# Nanobody design against a Zavarzinia (2Fe-2S) ferredoxin domain protein

Target sequence: MAKDTGKALNTGWDDIVLVCAKCERKLKGGFGPSGKKDLSKVLARALDEQGARIGVVETLCLDVCPRGGVTALLASRPGRFSVIREGTPVEDALAALDLDEAQSG

Starting nanobody: EVQLVESGGGLVQTGGSLRLSCTASGSILDFAFMGWYRQVPGTQYELVAGITSDGIIVYEDSVKGRFTISRDNAKNTLYLQMNSLKPEDTGMYYCAGVLTRGLSSSWGQGTQVTVSS

Co-folded model of the target and the binder:
């Protein structure tokens, strides 16, 4: 994966949710109304629908392997990790990351 | 344990420029995300600018077009070029990152930036 050797991509985002790609590959879905979507996909869709300028980026490895869940964090809060269990509604996943819809205004 | 050391802060007049540096004691490629955070006393830290290991960059709205984040992987150094500085940019600036192993973060001690009118 030569792309991670310093190539920079400037975005219109002002924050990022980092989602563990290893967790997602192990879980293979578990989110959304059908239970078949990856956490990163449901979060990205929800944030876009809110008009939030927050990207969702899969990181290579956070080296934590929770059973039945995906590790994630908000980059503006780099010491605050969350484990989002499979089946968690997207609204609750957002709340765990301090991204509640009621607070975005 | 990776240590981060900031430098380059100081006093500057409105419209001036500063370049902050953050040197890591190990490889900066071990961070999933690195960023510059600032704090005015009595407030939460705010993310000013950040870069993922894959090179995805974000900026807070108030600094877009004025600040540029960059890195030199060979020197294990993260930079923040701050142009067109304003008094509201005044604060303590910290370099911090999320390590790819152990779900831990590392923070520097901070460097003061003061912008006078």
């Amino acid at each position: 994966m030569a792309k991670d050797t310093g190539k920079a991509l400037n975005t219109g985002w002002d924050d990022i949710v980092l989602v563990c790609a290893k967790c997602e590959r192990k879980l293979k879905g578990g989110f959304g109304p059908s239970g078949k979507k990856d956490l990163s996909k449901v979060l990205a869709r929800a944030l876009d629908e809110q008009g939030a300028r927050i990207g969702v980026v899969e990181t290579l490895c956070l080296d934590v392997c929770p059973r039945g869940g995906v590790t994630a964090l908000l980059a503006s809060r780099p010491g605050r990790f969350s484990v989002i269990r499979e089946g968690t509604p997207v609204e609750d996943a957002l709340a765990a990351l301090d991204l509640d819809e009621a607070q975005s205004g | 344990e990776v240590q981060l050391v900031e430098s380059g802060g100081g006093l500057v007049q409105t419209g001036g420029s500063l370049r902050l540096s953050c040197t890591a004691s190990g490889s900066i490629l071990d961070f999933a995300f690195m960023g510059w955070y600032r704090q005015v006393p009595g407030t939460q830290y705010e993310l000013v600018a950040g870069i993922t290991s894959d090179g995805i960059i974000v900026y807070e709205d108030s600094v877009k077009g004025r600040f540029t984040i960059s890195r030199d992987n060979a020197k294990n150094t993260l930079y923040l070029q701050m142009n067109s500085l304003k008094p509201e940019d005044t604060g303590m600036y910290y370099c911090a990152g999320v390590l790819t192993r152990g779900l831990s973060s590392s923070w520097g001690q901070g460097t003061q930036v003061t912008v006078s009118s």

Every structure and binding outcome here was computed, and none was measured. Numbering runs sequentially along each chain rather than following an antibody scheme.

## The site

The binder covered a largely hydrophobic target face around L18, L73, A75, P78 and F81, using F33 in CDR1, V98 and L103 in CDR3, and framework residues Y37, L47 and W107. On one side, CDR2 lay along the target's N-terminal loop, near L9 to W13. On the other, CDR3 reached target L62 to V64.

Each round began from the working design, initially the starting nanobody. Swaps were carried forward only when a variant was predicted to beat it.

## The central face and its rim

Round 1 combined A32F in CDR1 with S105H in CDR3. A32 had rested on target T59, and S105 had grazed target P78 and G79. The variant was predicted to lose affinity. F32 added contacts with target L18, L62 and L73, and H105 sat more firmly against P78 and G79. The contacts do not explain the loss, but show that touching more of the target need not help.

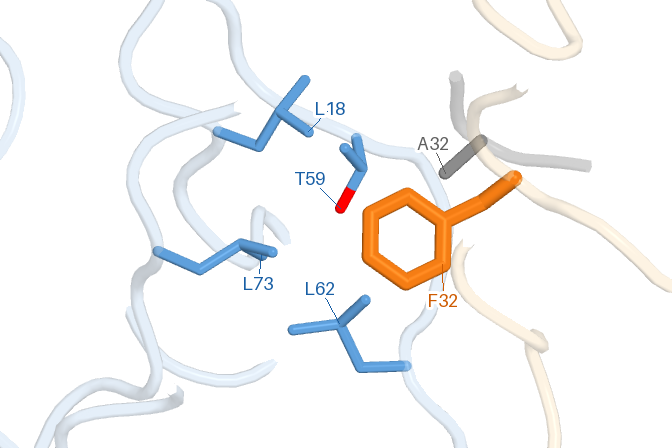
A32F beside target L18, T59, L62 and L73, with the old side chain gray, the new one orange and target residues blue. Here and below, any dashes link polar atoms that lie close in one sampled model; only those that persist from model to model count as bonds in the text.

Round 2 tried S53R and I56W in CDR2 with R101Y in CDR3. S53 had no lasting partner, I56 lay against target W13 and V57, and R101 against target D63. Together the swaps impaired predicted binding. R53 in the binder found no partner either, W56 traded target V57 for L9 and T11, and Y101 only brushed target C61. Binder L103 also lost target T71, so both loops may have been seated less well.

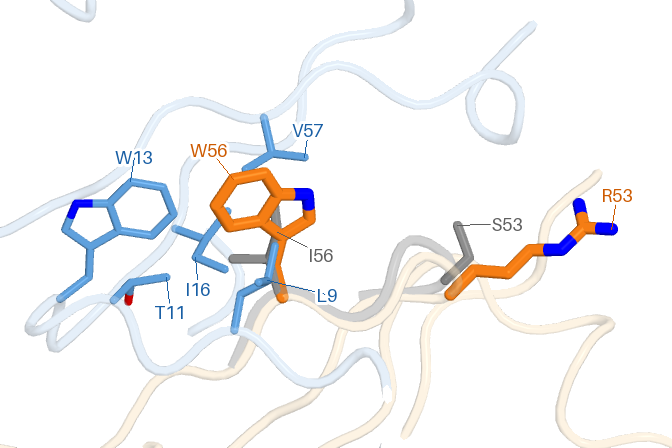
I56W and S53R, with target L9, T11, W13, I16 and V57.

Round 3 made F33A, D54R and S105L. F33 had covered target L18 and A75, while D54 skimmed target E58 and S105 skimmed target P78 and G79. The modelled interface was plausibly far less stable, and the binder could not be placed reliably. Removing an aromatic ring from a hydrophobic patch is a likely cause, though the other swaps may have contributed.

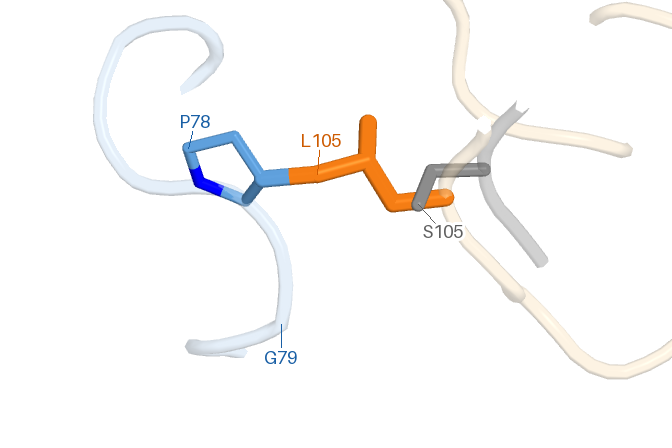
S105L beside target P78 and G79.

Round 4 paired G55F with R101A. G55 had been in faint contact with target L9, and R101 had leaned on target D63. The variant kept its predicted affinity and was not adopted. F55 formed a backbone hydrogen bond with L9, and A101 still reached D63. This suggested that the arginine's charge mattered little, despite the nearby aspartate.

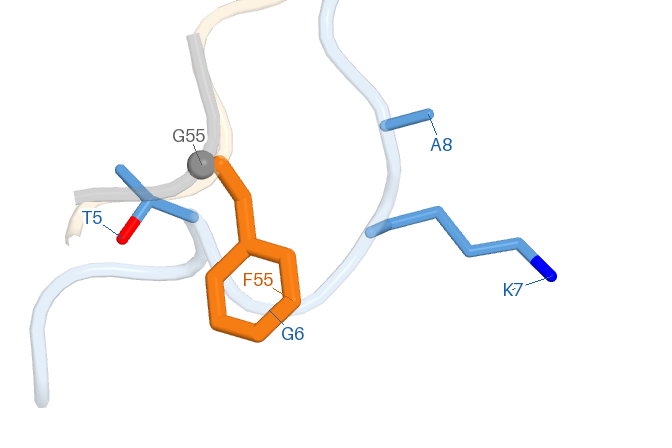
G55F beside target T5, G6, K7 and A8.

## CDR3 and the CDR2 strand

Round 5 changed CDR3 with G102V, L103F and S105G. L103 had nestled among target L62, V64, T71 and F81. G102 lightly touched target L62 and D63, as S105 did target P78 and G79. This set badly impaired predicted binding. F103 held only F81, while V102 and G105 hardly met the target. Glycine allows backbone shapes that valine resists, so the loop may have been unable to position the ring.

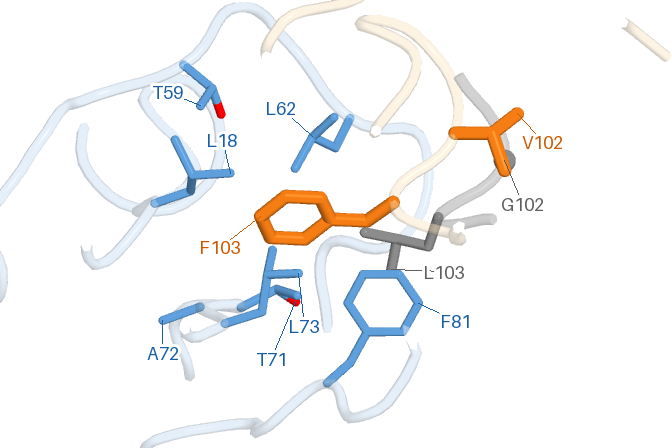
L103F and G102V, with target L18, T59, L62, T71, L73 and F81.

Round 6 tested F33Y, V58L and S104V. F33 had sat on target L18 and A75, V58 on target W13 and I16, and S104 just within reach of target F81. The predicted interface was plausibly much less stable, with no dependable binding arrangement. A hydroxyl at 33 or a longer side chain at 58 might not fit these hydrophobic spots, but neither was tested alone.

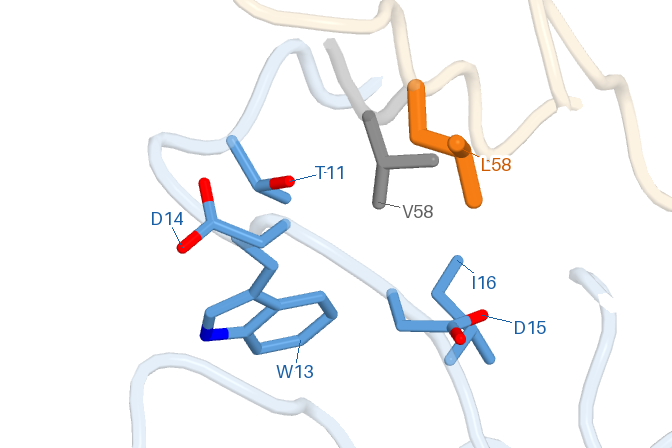
V58L beside target T11, W13, D14, D15 and I16.

Round 7 brought G55E, V98M and L103A. G55 had grazed target L9, V98 had met target L73, P78 and F81, and L103 had occupied its hollow beside target T71. The variant lost affinity in the prediction. E55 only brushed target K7, M98 exchanged P78 for target L18, and A103 retained just F81. Altered hydrophobic packing under CDR3 may account for the loss.

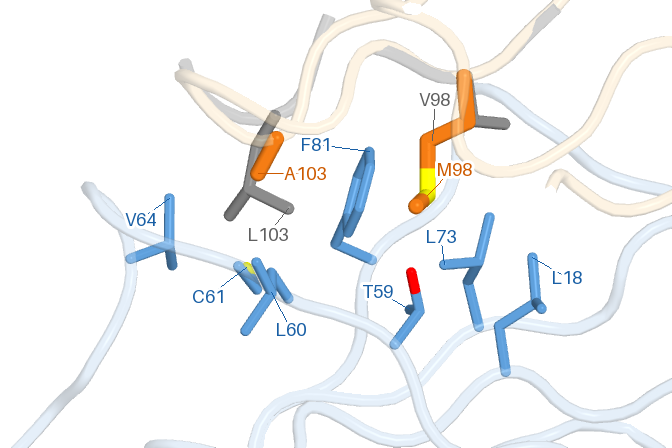
V98M and L103A, with target L18, T59, V64, L73 and F81.

Round 8 combined D54S and L103D. D54 had skimmed target E58, and L103 had contacted target L62, V64, T71 and F81. The pair did not appreciably move predicted binding and was left behind. S54 grazed target D4, and D103 kept only faint contact with L62 and F81. Leucine had perhaps been contributing little, which cautions against blaming position 103 alone for rounds 5 and 7.

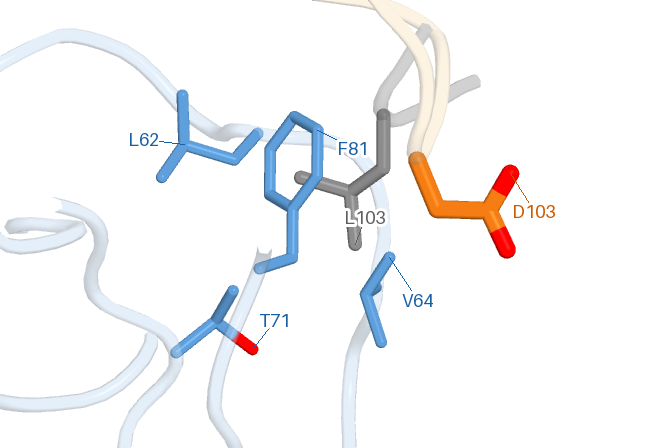
L103D beside target L62, V64, T71 and F81.

Round 9 introduced I57K and S105K. I57 had hydrogen bonded through its backbone to target L9 and T11, and S105 lay at the fringe of target P78 and G79. The computed interface was plausibly far less stable, and no trustworthy placement emerged. Lysine can make the same backbone bonds, but β-branched isoleucine may better hold the extended shape they require. Charge at 105 could also be responsible.

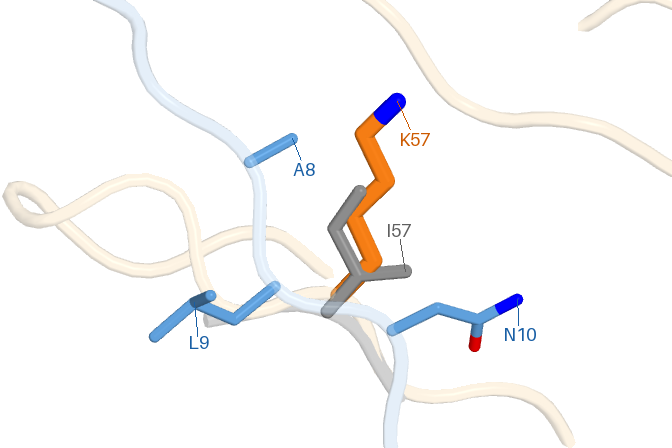
I57K beside target A8, L9 and N10, with the variant laid onto the earlier design's pose.

Round 10 made Y59A, R101Y and L103W. Y59 had loosely touched target N10, W13 and D14, R101 lay on target D63, and L103 sat among target L62, V64, T71 and F81. The variant was predicted to gain affinity and became the working design, with all three swaps carried forward.

A59 formed a backbone hydrogen bond with target W13, and Y101 settled on target L62. W103 reached into a pocket lined by target L18, C20, T59, C61, T71, L73 and F81. Binder I57 also gained target N10, and binder V98 gained target L18. Trimming residue 59 may have let the backbones approach while the large ring filled hydrophobic space, though no swap can take sole credit.

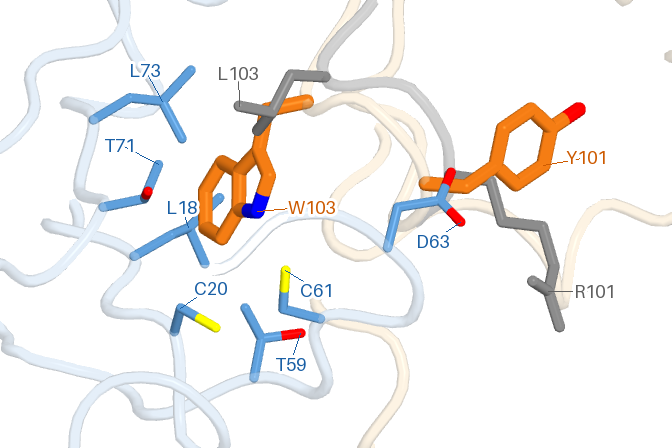
L103W and R101Y, with target L18, C20, T59, C61, D63, T71 and L73.

Round 11 tried F33Q, G55E and G102R. F33 had covered target L18 and A75. The backbone of G55 now bonded to target L9, and that of G102 to target D63. These swaps severely impaired predicted binding, leaving the binder's position uncertain. Polar glutamine probably suited the hydrophobic patch poorly, and replacing the glycines may have disturbed their hydrogen bonds.

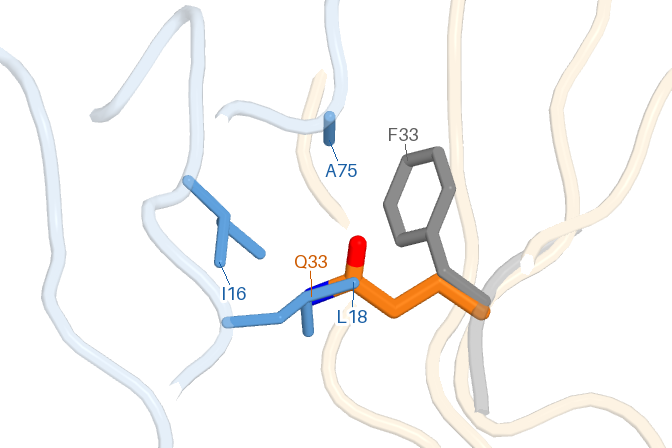
F33Q beside target I16, L18 and A75, with the variant laid onto the earlier design's pose.

Round 12 paired Y101F with W103F. Y101 had rested on target L62, and W103 had filled the pocket around target C20 and L73. The modelled interface was plausibly more stable, and both swaps entered the working design.

F101 moved onto target D63, and F103 kept the pocket contacts except L18. Binder T100 gained target L60, while binder I57 lost target A8. The smaller ring may have let CDR3 settle more comfortably. Phenylalanine at 103 had also appeared in round 5 among different neighbors, so its value seemed to depend on the surrounding residues.

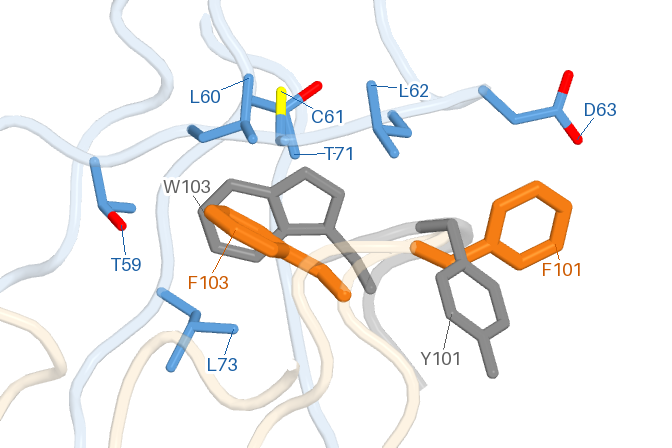
W103F and Y101F, with target T59, L60, C61, L62, D63, T71 and L73.

## The N-terminal loop and the pocket beside C20

Round 13 changed CDR2 with D54L, I56L and I57V. D54 had grazed target K7, I56 lay on target W13 and V57, and I57 touched target N10 while bonding to L9 and T11. The variant was predicted to keep its affinity, so the working design stood. L54 had no consistent partner, and L56 shifted to L9 and T11. V57 in the binder preserved the backbone bonds and added contacts with target A8 and L9, consistent with β-branching suiting this position.

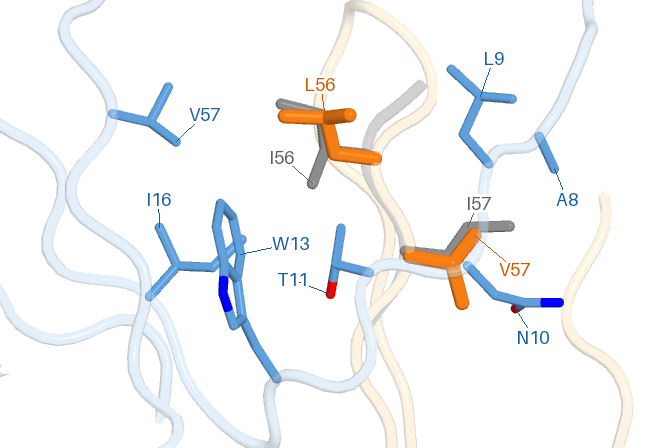
I57V and I56L, with target A8, L9, N10, T11, W13 and V57.

Round 14 tested T100A and F103K. T100 had touched target L60 and shared a backbone hydrogen bond with target L62, while F103 occupied the pocket. The pair weakened predicted binding. A100 merely skimmed target C61 and L62, and K103 made no lasting contact. Burying a charge is costly, which probably kept lysine out of the pocket.

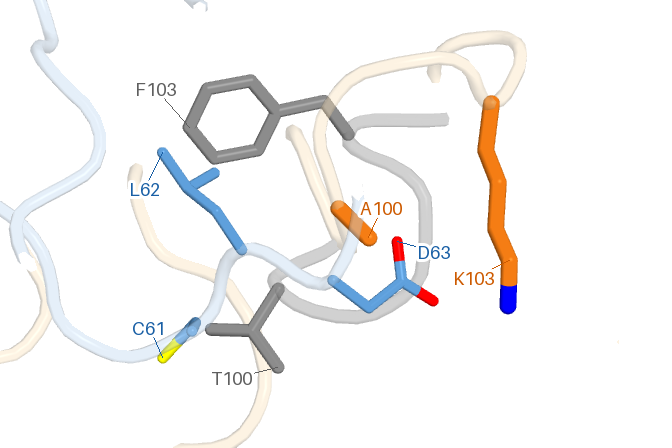
F103K and T100A near target C61, L62 and D63, with the old binder laid onto the new pose.

Round 15 combined F33M and S105G. F33 had lain over target L18 and A75, and S105 now rested on target P78. The predicted interface was plausibly much less stable, and the complex had no convincing arrangement. Methionine is hydrophobic but may not replace a rigid, flat ring, and glycine may have loosened CDR3.

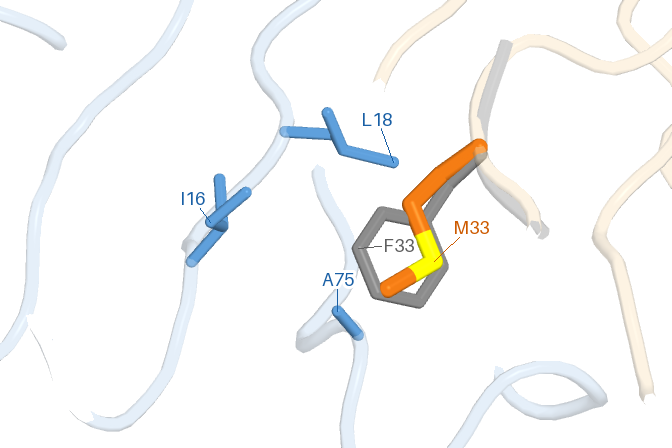
F33M beside target I16, L18 and A75.

Round 16 made F101R and F103A. F101 had leaned on target D63, and F103 had filled the pocket. The variant lost predicted affinity. R101 only brushed target C61 to D63. A103 bonded to the backbone of target L62 and touched target V64 and F81, while binder T100 lost its hold on target L60 and L62. Binder V98 gained F81, but this apparently did not make up for the vacated pocket.

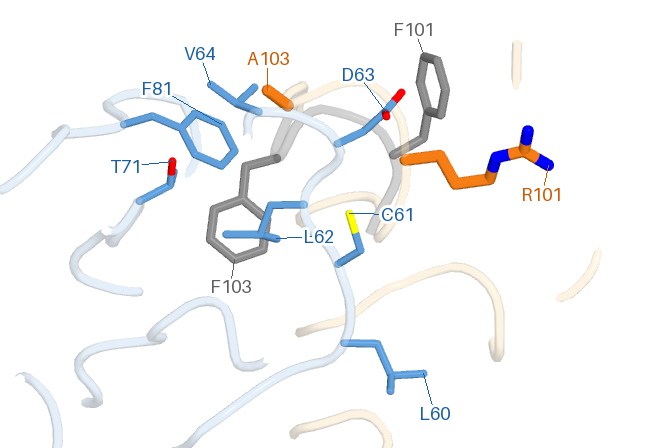
F103A and F101R, with target L60, C61, L62, D63, V64, T71 and F81.

Round 17 tried G55S, I56L and V98G. G55 had bonded to the backbone of target L9, I56 met target W13 and V57, and V98 met target L73 and P78. The swaps impaired predicted binding, and the binder docked differently. S55 lost steady contact, L56 moved to target D14, and G98 only grazed target V57 and E58. Since round 13 had tolerated I56L, losing the valine or changing residue 55 seemed the likelier cause.

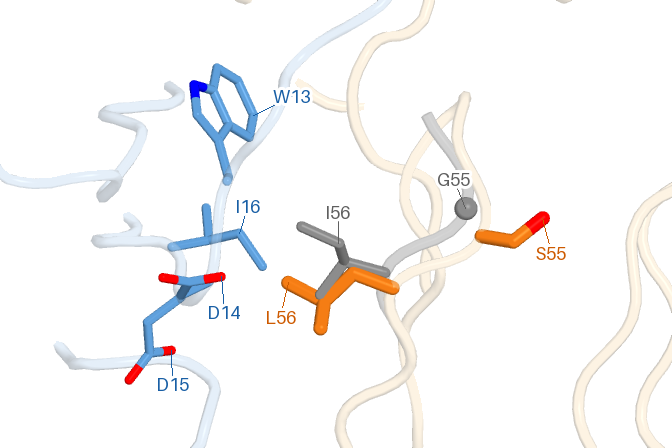
I56L and G55S near target W13, D14, D15 and I16, with the old binder laid onto the new pose.

Round 18 introduced I56Q, T100A and F103G. I56 had contacted target W13 and V57, T100 had held target L60 and L62, and F103 sat in the pocket. The computed interface was plausibly less stable. Q56 touched target T11 instead, A100 skimmed target L60 to L62, and G103 made only a backbone bond to L62. Binder F101 also left target D63. Despite new contacts from binder I57 and V98, both loops had probably given up useful hydrophobic burial.

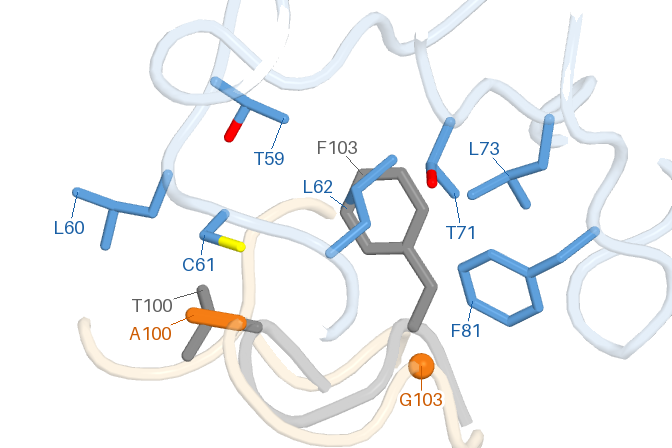
F103G and T100A, with target T59, L60, C61, L62, T71, L73 and F81.

Round 19 combined D54Y, G55N and G102L. D54 had brushed target K7, while G55 and G102 made backbone bonds to target L9 and L62, respectively. The variant was predicted to lose affinity. Y54 reached target K3 and N55 kept the L9 bond, but L102 lost its bond to L62. Binder T100 also released target L60, and binder F103 released target T59 and C61. A side chain at 102 may therefore have pulled CDR3 partly out of place.

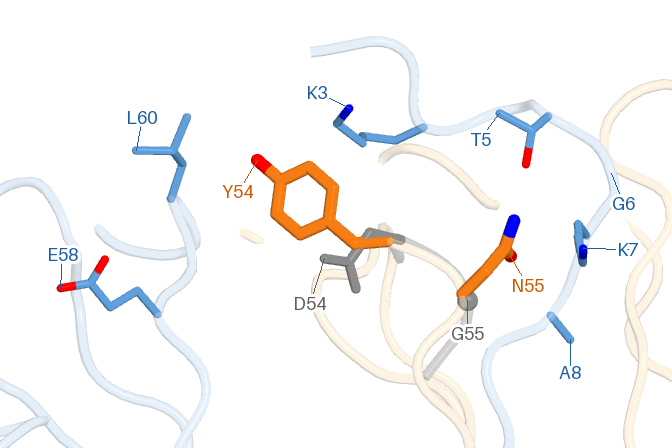
G55N and D54Y, with target K3, T5, G6, K7, A8, E58 and L60.

## The resulting complex

The best design came from round 12 and differed from the start by Y59A, R101F and L103F. It was predicted to bind better than the starting nanobody, with a confidently modelled interface.

Final nanobody: EVQLVESGGGLVQTGGSLRLSCTASGSILDFAFMGWYRQVPGTQYELVAGITSDGIIVAEDSVKGRFTISRDNAKNTLYLQMNSLKPEDTGMYYCAGVLTFGFSSSWGQGTQVTVSS

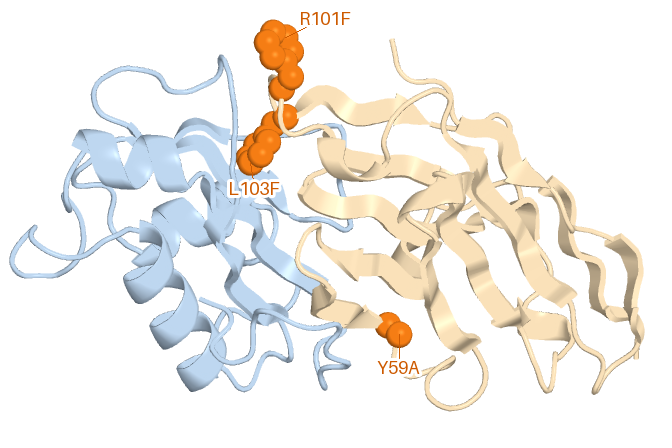
The whole final complex, with the target pale blue, the binder pale orange and side chains that differ from the start as orange spheres.

## What the target wants

The predictions favor an aromatic residue at binder position 103, best of all phenylalanine alongside F101, in the pocket formed by target C20, T59, C61, T71, L73 and F81. They also favor keeping T100 and G102, whose backbones bonded to target L62. Once the pocket was filled, variants with a charged or tiny residue at 103 fared worse.

On the central face, they favor F33 over target L18 and A75, and V98 against target L73 and P78. Framework Y37, L47 and W107 also contributed contacts but were never varied. Along the N-terminal loop, they favor backbone pairing, with isoleucine or valine at binder 57, alanine at 59, and aliphatic side chains at 56 and 58.

The main things to avoid are replacing F33, adding a side chain at 102 and changing S105. Every variant that did so was predicted to bind less well, although each carried other swaps, so these preferences remain inferences.